# Tuning a minibinder against an IPT/TIG domain-containing protein

The target was an IPT/TIG domain-containing protein from a marine sediment metagenome.

Target sequence: MAYTEITVQSPTIAGVIPTNAAATLSDGNRFINTGREFVMITNNGTVNPVVVTIPTPQTINNLTIQDPTVSVAKDGIIKIIGPFPPSIYNNPVGGTDENEVYVEYDQATDVLISVFRV

Starting minibinder: DDRERLTATLDLSGEPLPEVSLPDDVEVRAVRLDDDDVLVLVRVGDDPAFIPVNLWKDRSAVDAEVKTADGELEVEVEVDGDTVTVTIYRN

Modelled complex:
């Protein structure tokens, strides 16, 4: 089990250069989520889109929530994904990687991730 | 626009998870989360899982594409006070 943690950045009026990390396939990436975060995915690959999956480990009133998937096209396309309500996206309190959100990929060649909080 | 358009109106002032069933196998629910964000849940056909569409509390509208087993839907959500209007377009 290996979700590599992404440090959450906060924008400022001076601007922030994104700290991009490589997307990982061991299991994915993770970040601490308060409900005010969004994810930036960059696909610098030249062959395939990347399909990003955001697991929804929790339920609302016993309703099962489908894990959203997002396709990010090749050749430098960037998508911004969010927000992530903690009540459905956060890993459960008391468990592994509590209060974090997992980000998963079907392939990660030349795929970058950064995470921001507003 | 020749896409099928389905519209649901939900009232968040009463029930904690109002539900509308649309005529052609689409179920829509909505809930106001603890921080006043609005969550819309959409279920299509026989798939038991709900697709989530989120709005932050200060937003009045969002337009999202969501994937289903039968293809993509476009979901527009508009919020005015406790009234949530969900419009779904499908091919």
């Amino acid at each position: 089990m290996a979700y590599t943690e992404i440090t959450v950045q906060s924008p400022t009026i001076a601007g922030v250069i994104p700290t991009n990390a490589a997307a990982t396939l061991s299991d994915g990436n993770r970040f601490i989520n308060t409900g005010r975060e969004f994810v930036m995915i960059t696909n610098n690959g030249t062959v395939n889109p990347v399909v990003v999956t955001i697991p929804t480990p929790q339920t609302i009133n016993n309703l099962t929530i489908q894990d959203p998937t997002v396709s990010v096209a090749k050749d430098g396309i960037i998508k911004i994904i969010g927000p992530f309500p903690p009540s459905i996206y956060n890993n459960p309190v008391g468990g592994t990687d509590e209060n974090e959100v997992y980000v998963e990929y079907d392939q990660a060649t030349d795929v970058l991730i950064s995470v921001f909080r507003v | 626009d020749d896409r099928e358009r389905l519209t649901a109106t939900l009232d968040l002032s009463g029930e904690p998870l109002p539900e509308v069933s649309l005529p052609d196998d689409v179920e829509v629910r909505a809930v106001r989360l603890d921080d006043d964000d609005v969550l819309v849940l959409v279920r299509v056909g026989d798939d038991p899982a709900f697709i989530p569409v989120n709005l932050w509390k200060d937003r009045s509208a969002v337009d999202a594409e969501v994937k289903t087993a039968d293809g993509e839907l476009e979901v527009e959500v508009e919020v005015d006070g406790d009234t949530v209007t969900v419009t779904i377009y499908r091919n």

All structures and effects on binding described here came from computational prediction, not from experiment.

## The binder's central strands and loops

In round 1, the substitution F50N sharply reduced predicted binding. In the parent sequence, the binder's loop residue Phe50 lay against target Leu63 and formed backbone hydrogen bonds with target Thr64 and Gln66. The variant could not be placed reliably on the target. Asparagine can make the same backbone bonds, so the loss probably came from removing the large nonpolar ring.

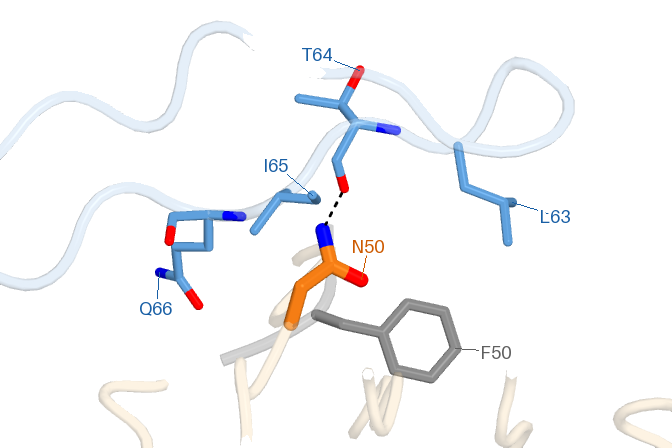
F50N near target Leu63, Thr64, Ile65 and Gln66, with the old side chain gray, the new one orange and target residues blue. Dashes in these pictures mark polar contacts in a single prediction; only those that persist from model to model count as bonds in the text.

N54P, in round 2, came out far behind in the prediction. Binder Asn54 had rested on target Pro85 from a loop, and the proline variant had no dependable binding mode. Proline restricts the backbone and cannot donate a hydrogen bond, either of which may have unsettled this loop.

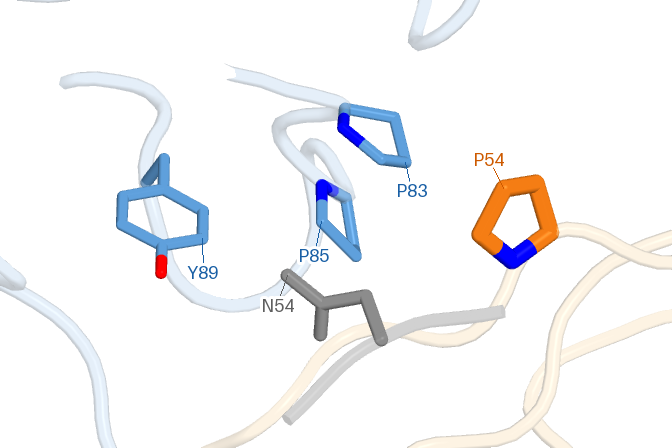
N54P overlaid on the parent pose, near target Pro83, Pro85 and Tyr89.

Round 3 tested L33P, which was expected to reduce affinity greatly. Leu33, on binder strand 3, had also touched target Pro85. No convincing complex emerged, perhaps because proline interrupts the hydrogen bonding of a strand as well as shortening the side chain.

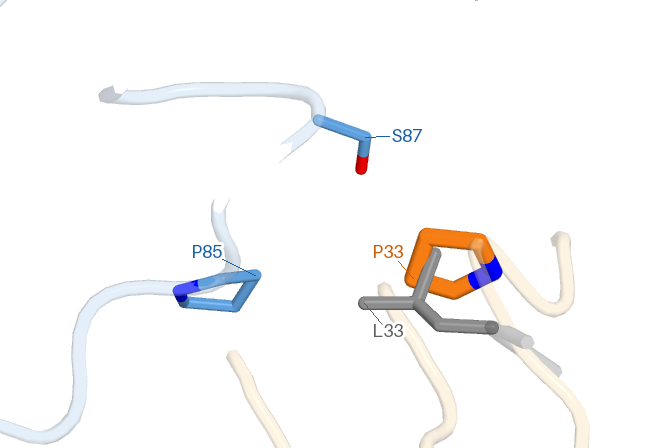
L33P beside target Pro85 and Ser87.

With W56S in round 4, predicted binding was reduced. The binder's loop residue Trp56 had covered target Phe38 and Pro83, both good partners for a broad aromatic ring. The variant's placement was uncertain, and serine was presumably too small to replace that surface.

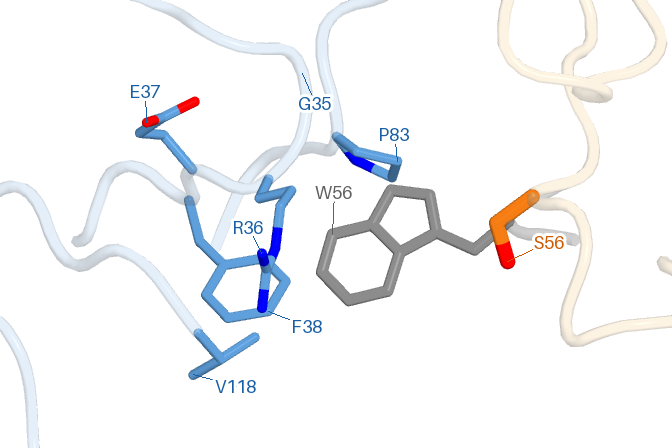
W56S with target Gly35, Arg36, Glu37, Phe38, Pro83 and Val118.

The round 5 substitution, L39K, fell behind the parent sequence in the prediction. Leu39, on binder strand 4, had made a hydrophobic contact with target Ile88. Lysine gave no reliable pose, plausibly because a charge is costly to bury against such a partner.

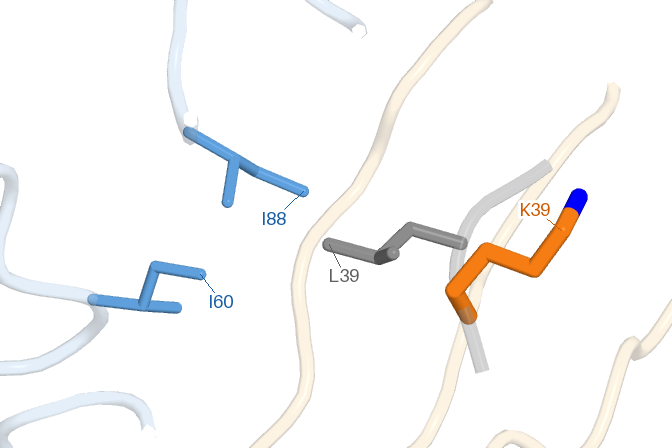
L39K near target Ile60 and Ile88.

Predicted binding dropped steeply with L41Y in round 6. Leu41, further along binder strand 4, had met target Ile65. The variant's position was unresolved, but a rigid, bulkier ring may not have fitted the space that leucine filled.

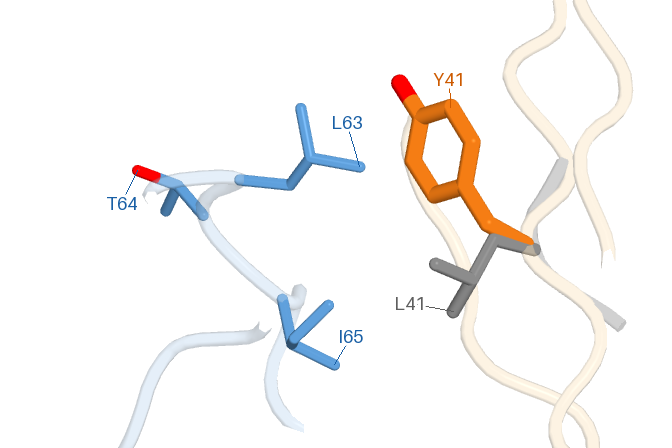
L41Y overlaid on the parent pose, near target Leu63, Thr64 and Ile65.

## Around the target's 60–66 loop

Round 7 introduced F50S and came out far behind in the prediction. Like asparagine, serine left no trustworthy complex. A second small polar replacement supported the inference that binder Phe50's contact with target Leu63 helped hold the neighbouring backbone bonds in place.

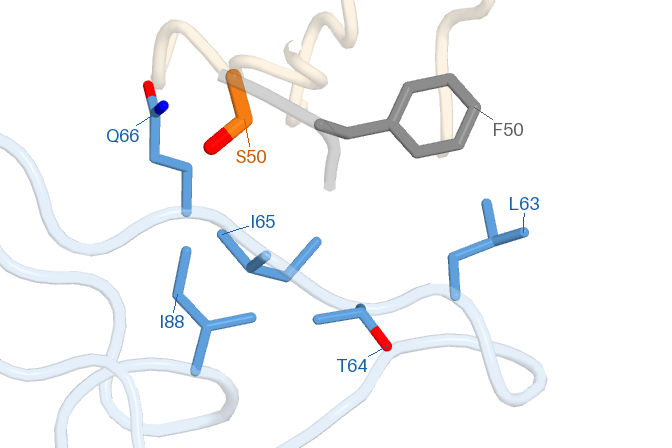
F50S overlaid on the parent pose, with target Leu63 to Gln66 and Ile88.

P48A+A49S+I51V, in round 8, was expected to weaken affinity severely. In the binder, Pro48 had grazed target Thr64, Ala49 had rested on target Thr64 and Gln66, and Ile51 on strand 5 had met target Gln66. The variant did not dock convincingly. These substitutions flanked binder Phe50 and might have disturbed its backbone pairing, though none could be blamed individually.

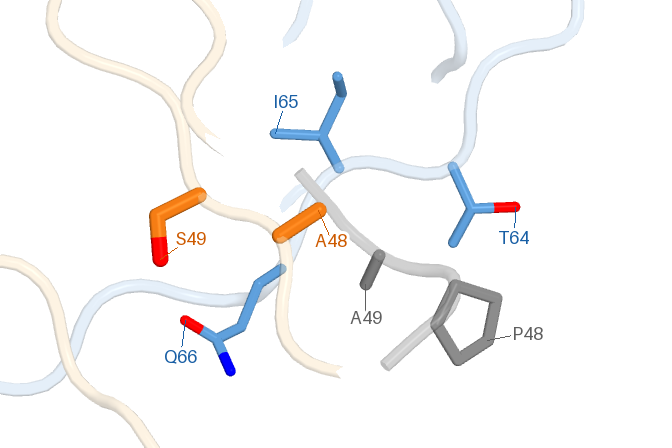
P48A and A49S overlaid on the parent pose, near target Thr64, Ile65 and Gln66.

In round 9, L41M+D47S+P48E greatly reduced predicted binding. It altered binder Leu41's contact with target Ile65, along with the faint contacts of binder Asp47 and Pro48 with target Gln66 and Thr64, respectively. Without a reliable pose, the cause stayed open. Both this variant and the previous one had lost Pro48, which may have stiffened the binder's loop, but that change was never tested alone.

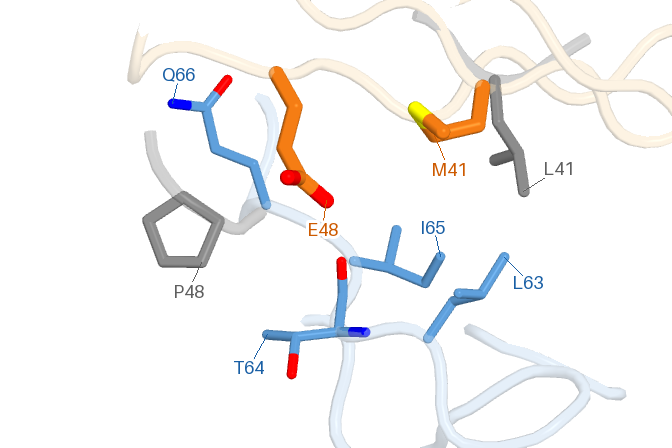
L41M and P48E overlaid on the parent pose, near target Leu63 to Gln66.

Round 10 combined V31Y+A49G+I51L, and predicted binding was improved. Val31, on binder strand 3, had made no lasting target contact. Tyr31 reached target Ile60, Asn61 and Leu63 and hydrogen-bonded to Asn61, a mixed surface suited to a ring with a polar tip. Binder Gly49 only brushed target Thr64 and Gln66, while binder Leu51 kept the contact with Gln66. Elsewhere, binder Pro48 settled on target Gln66 and binder Leu17 left target Asn61.

Tyrosine offered the most obvious explanation, but this round could not separate the three substitutions. All were carried into the parent sequence.

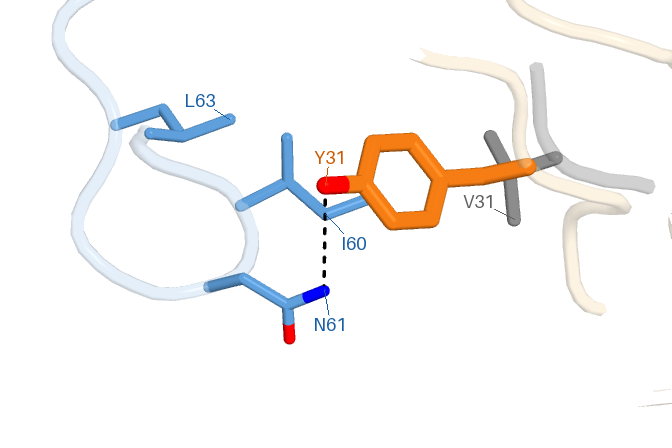
V31Y beside target Ile60, Asn61 and Leu63.

## The target's 83–89 loop and outlying positions

N54H, in round 11, was expected to reduce affinity. Binder Asn54 now lay against target Pro83 and Pro85, and histidine touched the same two residues. The contacts therefore did not explain the loss, although the larger ring may have fitted less closely than the amide.

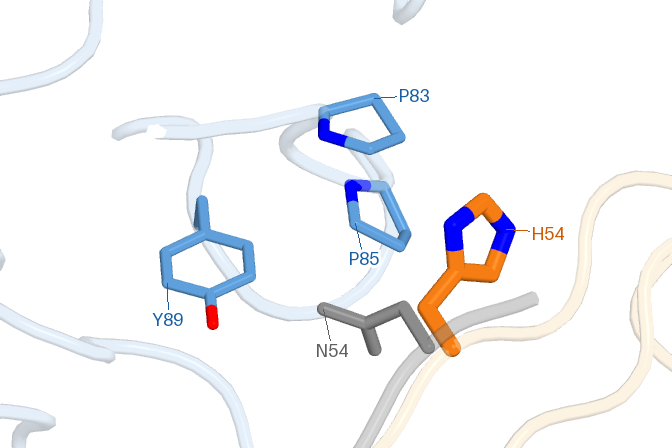
N54H near target Pro83, Pro85 and Tyr89.

L39I+D47Q+P52Y came out far behind in the round 12 prediction. Binder Leu39 had contacted target Ile88, binder Asp47 had skimmed target Gln66, and Pro52 on binder strand 5 had nestled against target Ile65 and Pro68. No dependable complex was found. Replacing compact proline with tyrosine could have crowded the interface, but the other substitutions might also have contributed.

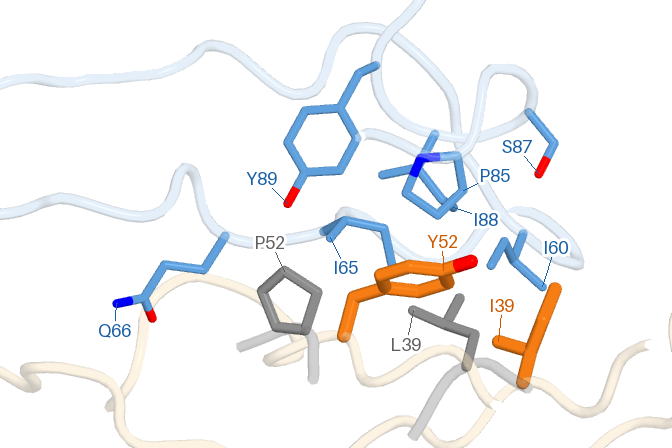
P52Y and L39I with target Ile60, Ile65, Gln66, Pro85, Ser87, Ile88 and Tyr89.

In round 13, G14A improved predicted binding and joined the parent sequence. Neither glycine nor alanine at this binder loop position made steady contact with the target. Elsewhere, binder Asn54 gained a contact with target Tyr89, and binder Leu33 lost its contact with target Pro85. Alanine may have restrained the loop and shifted the fit indirectly, but the contacts gave no direct explanation.

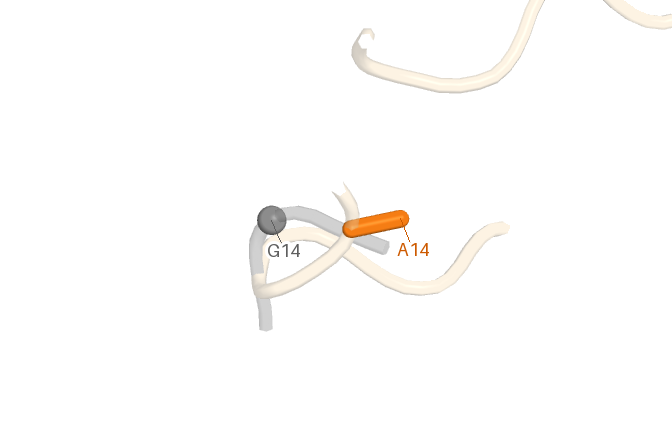
G14A, with no target residue close enough to be drawn.

## The binder side chains facing target Leu63

F50L, in round 14, caused a large fall in predicted binding and left the binder without a reliable pose. Leucine is hydrophobic, yet it could not stand in for binder Phe50 against target Leu63. Together with the asparagine and serine results, this suggested that the site needed the ring's size or flat shape as well as its nonpolar character.

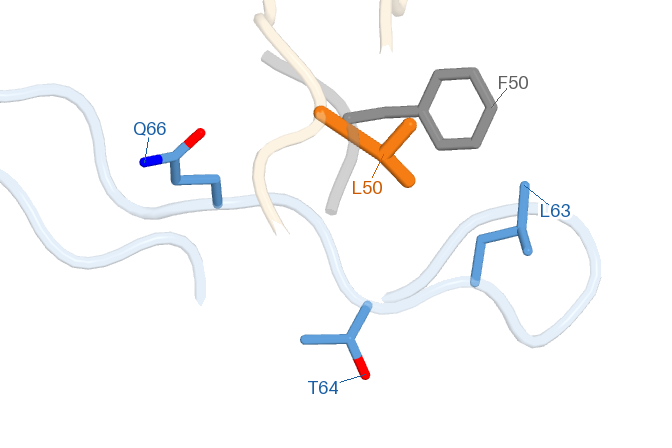
F50L near target Leu63, Thr64 and Gln66.

Round 15 made the substitution Y31L, which was expected to lower affinity substantially. Binder Leu31 still touched target Ile60, but lost tyrosine's contacts with target Asn61 and Leu63, including the hydrogen bond. Binder Leu33 also returned to target Pro85, and binder Asn54 left target Tyr89. This single change showed that the prediction depended on Tyr31, probably for its reach, its hydrogen bond or both.

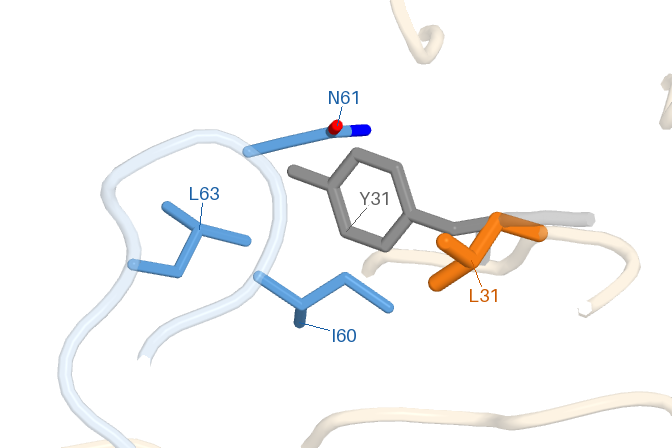
Y31L beside target Ile60, Asn61 and Leu63.

## The polar rim

K67R came out ahead in the round 16 prediction and was carried forward. Lys67, on binder strand 6, had only grazed target Thr69 and Ser71. Arginine lay against target Thr69 and formed a hydrogen bond with it. Its longer reach and several hydrogen-bond donors probably suited this polar strand surface.

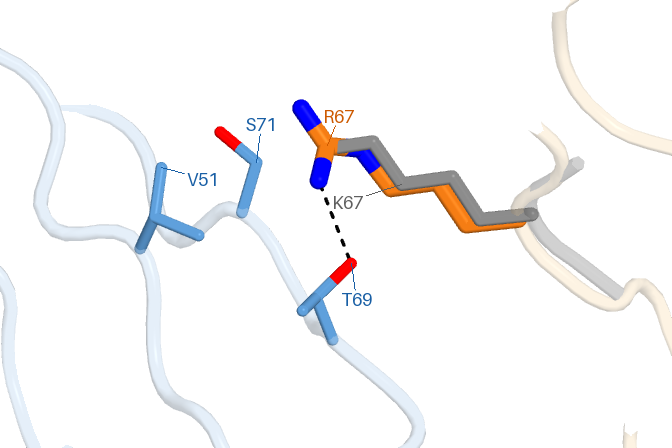
K67R near target Val51, Thr69 and Ser71.

Predicted binding was reduced by K57F in round 17. The binder's loop residue Lys57 had lain along target Gly35 and Arg36. Phenylalanine kept only the Arg36 contact, while binder Leu33 regained target Pro85. Lysine's long, flexible chain may have followed this target loop better than a rigid ring.

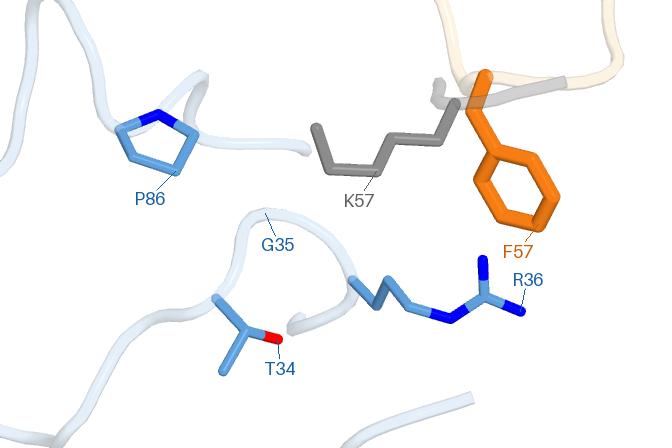
K57F with target Thr34, Gly35, Arg36 and Pro86.

In round 18, K57D also finished behind the parent sequence in the prediction. Binder Asp57 formed a salt bridge with target Arg36, but gave up lysine's packing against target Gly35 and Arg36. Both single substitutions here lost the Gly35 contact, suggesting that fit along the loop mattered more than adding a complementary charge.

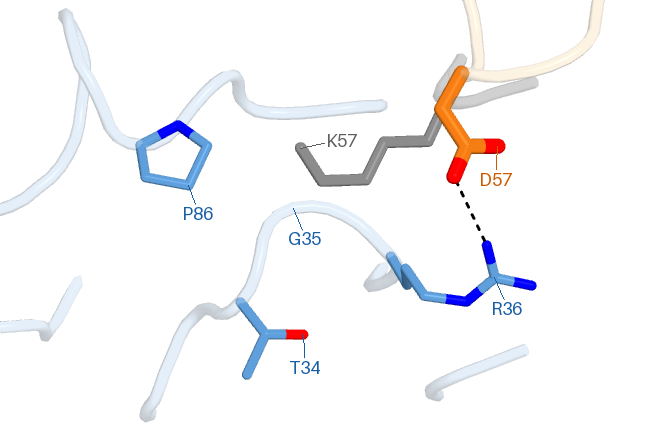
K57D with target Thr34, Gly35, Arg36 and Pro86.

Round 19 tested Y31H+D47Y+K57H, and predicted binding was greatly reduced. It replaced binder Tyr31 at target Ile60, Asn61 and Leu63, binder Asp47 at the edge of target Gln66, and binder Lys57 at target Gly35 and Arg36. The variant could not be docked with confidence. Positions 31 and 57 had each proved sensitive alone, but the loss could not be divided among the three substitutions.

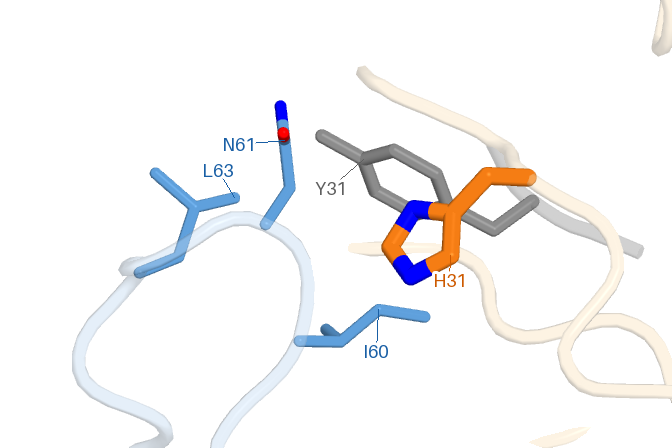
Y31H overlaid on the parent pose, near target Ile60, Asn61 and Leu63.

## The interface as a whole

The best design was the round 16 sequence, carrying G14A+V31Y+A49G+I51L+K67R. It came out far ahead of the starting minibinder in the prediction, with a confidently modelled interface.

Final minibinder: DDRERLTATLDLSAEPLPEVSLPDDVEVRAYRLDDDDVLVLVRVGDDPGFLPVNLWKDRSAVDAEVRTADGELEVEVEVDGDTVTVTIYRN

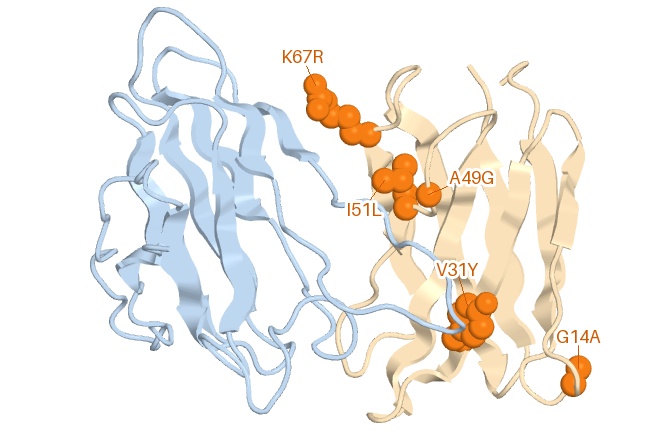
The final complex, with the target pale blue, the binder pale orange and side chains that differ from the start shown as orange spheres.

The predictions favored a binder that covered the target's 60–66 loop with two aromatic residues. Binder Phe50 lay on target Leu63 and paired its backbone with target Thr64 and Gln66, while binder Tyr31 spanned target Ile60, Asn61 and Leu63 and hydrogen-bonded to Asn61. Next to them, binder Leu39, Leu41 and Pro52 supplied nonpolar side chains of modest size for target Ile60, Ile65, Pro68 and Ile88.

Further along, the predictions favored a broad ring at binder position 56, where tryptophan covered target Arg36 to Phe38, Gly82 and Pro83. They also favored a small amide at binder position 54, where asparagine hydrogen-bonded to target Tyr89 and the backbone of target Pro83. At the rim, long polar chains were preferred: binder Arg67 at target Thr69, and binder Lys57 along target Gly35 and Arg36, with binder Asp58 providing a salt bridge to Arg36. Away from the interface, alanine was preferred to glycine at binder position 14.

The predictions argued against shrinking the aromatics at binder positions 31, 50 and 56, placing proline at 33 or 54, or using histidine at 54. They likewise disfavored a positive charge at 39, a bulky ring at 41, and trading Lys57 for a ring or a short acid.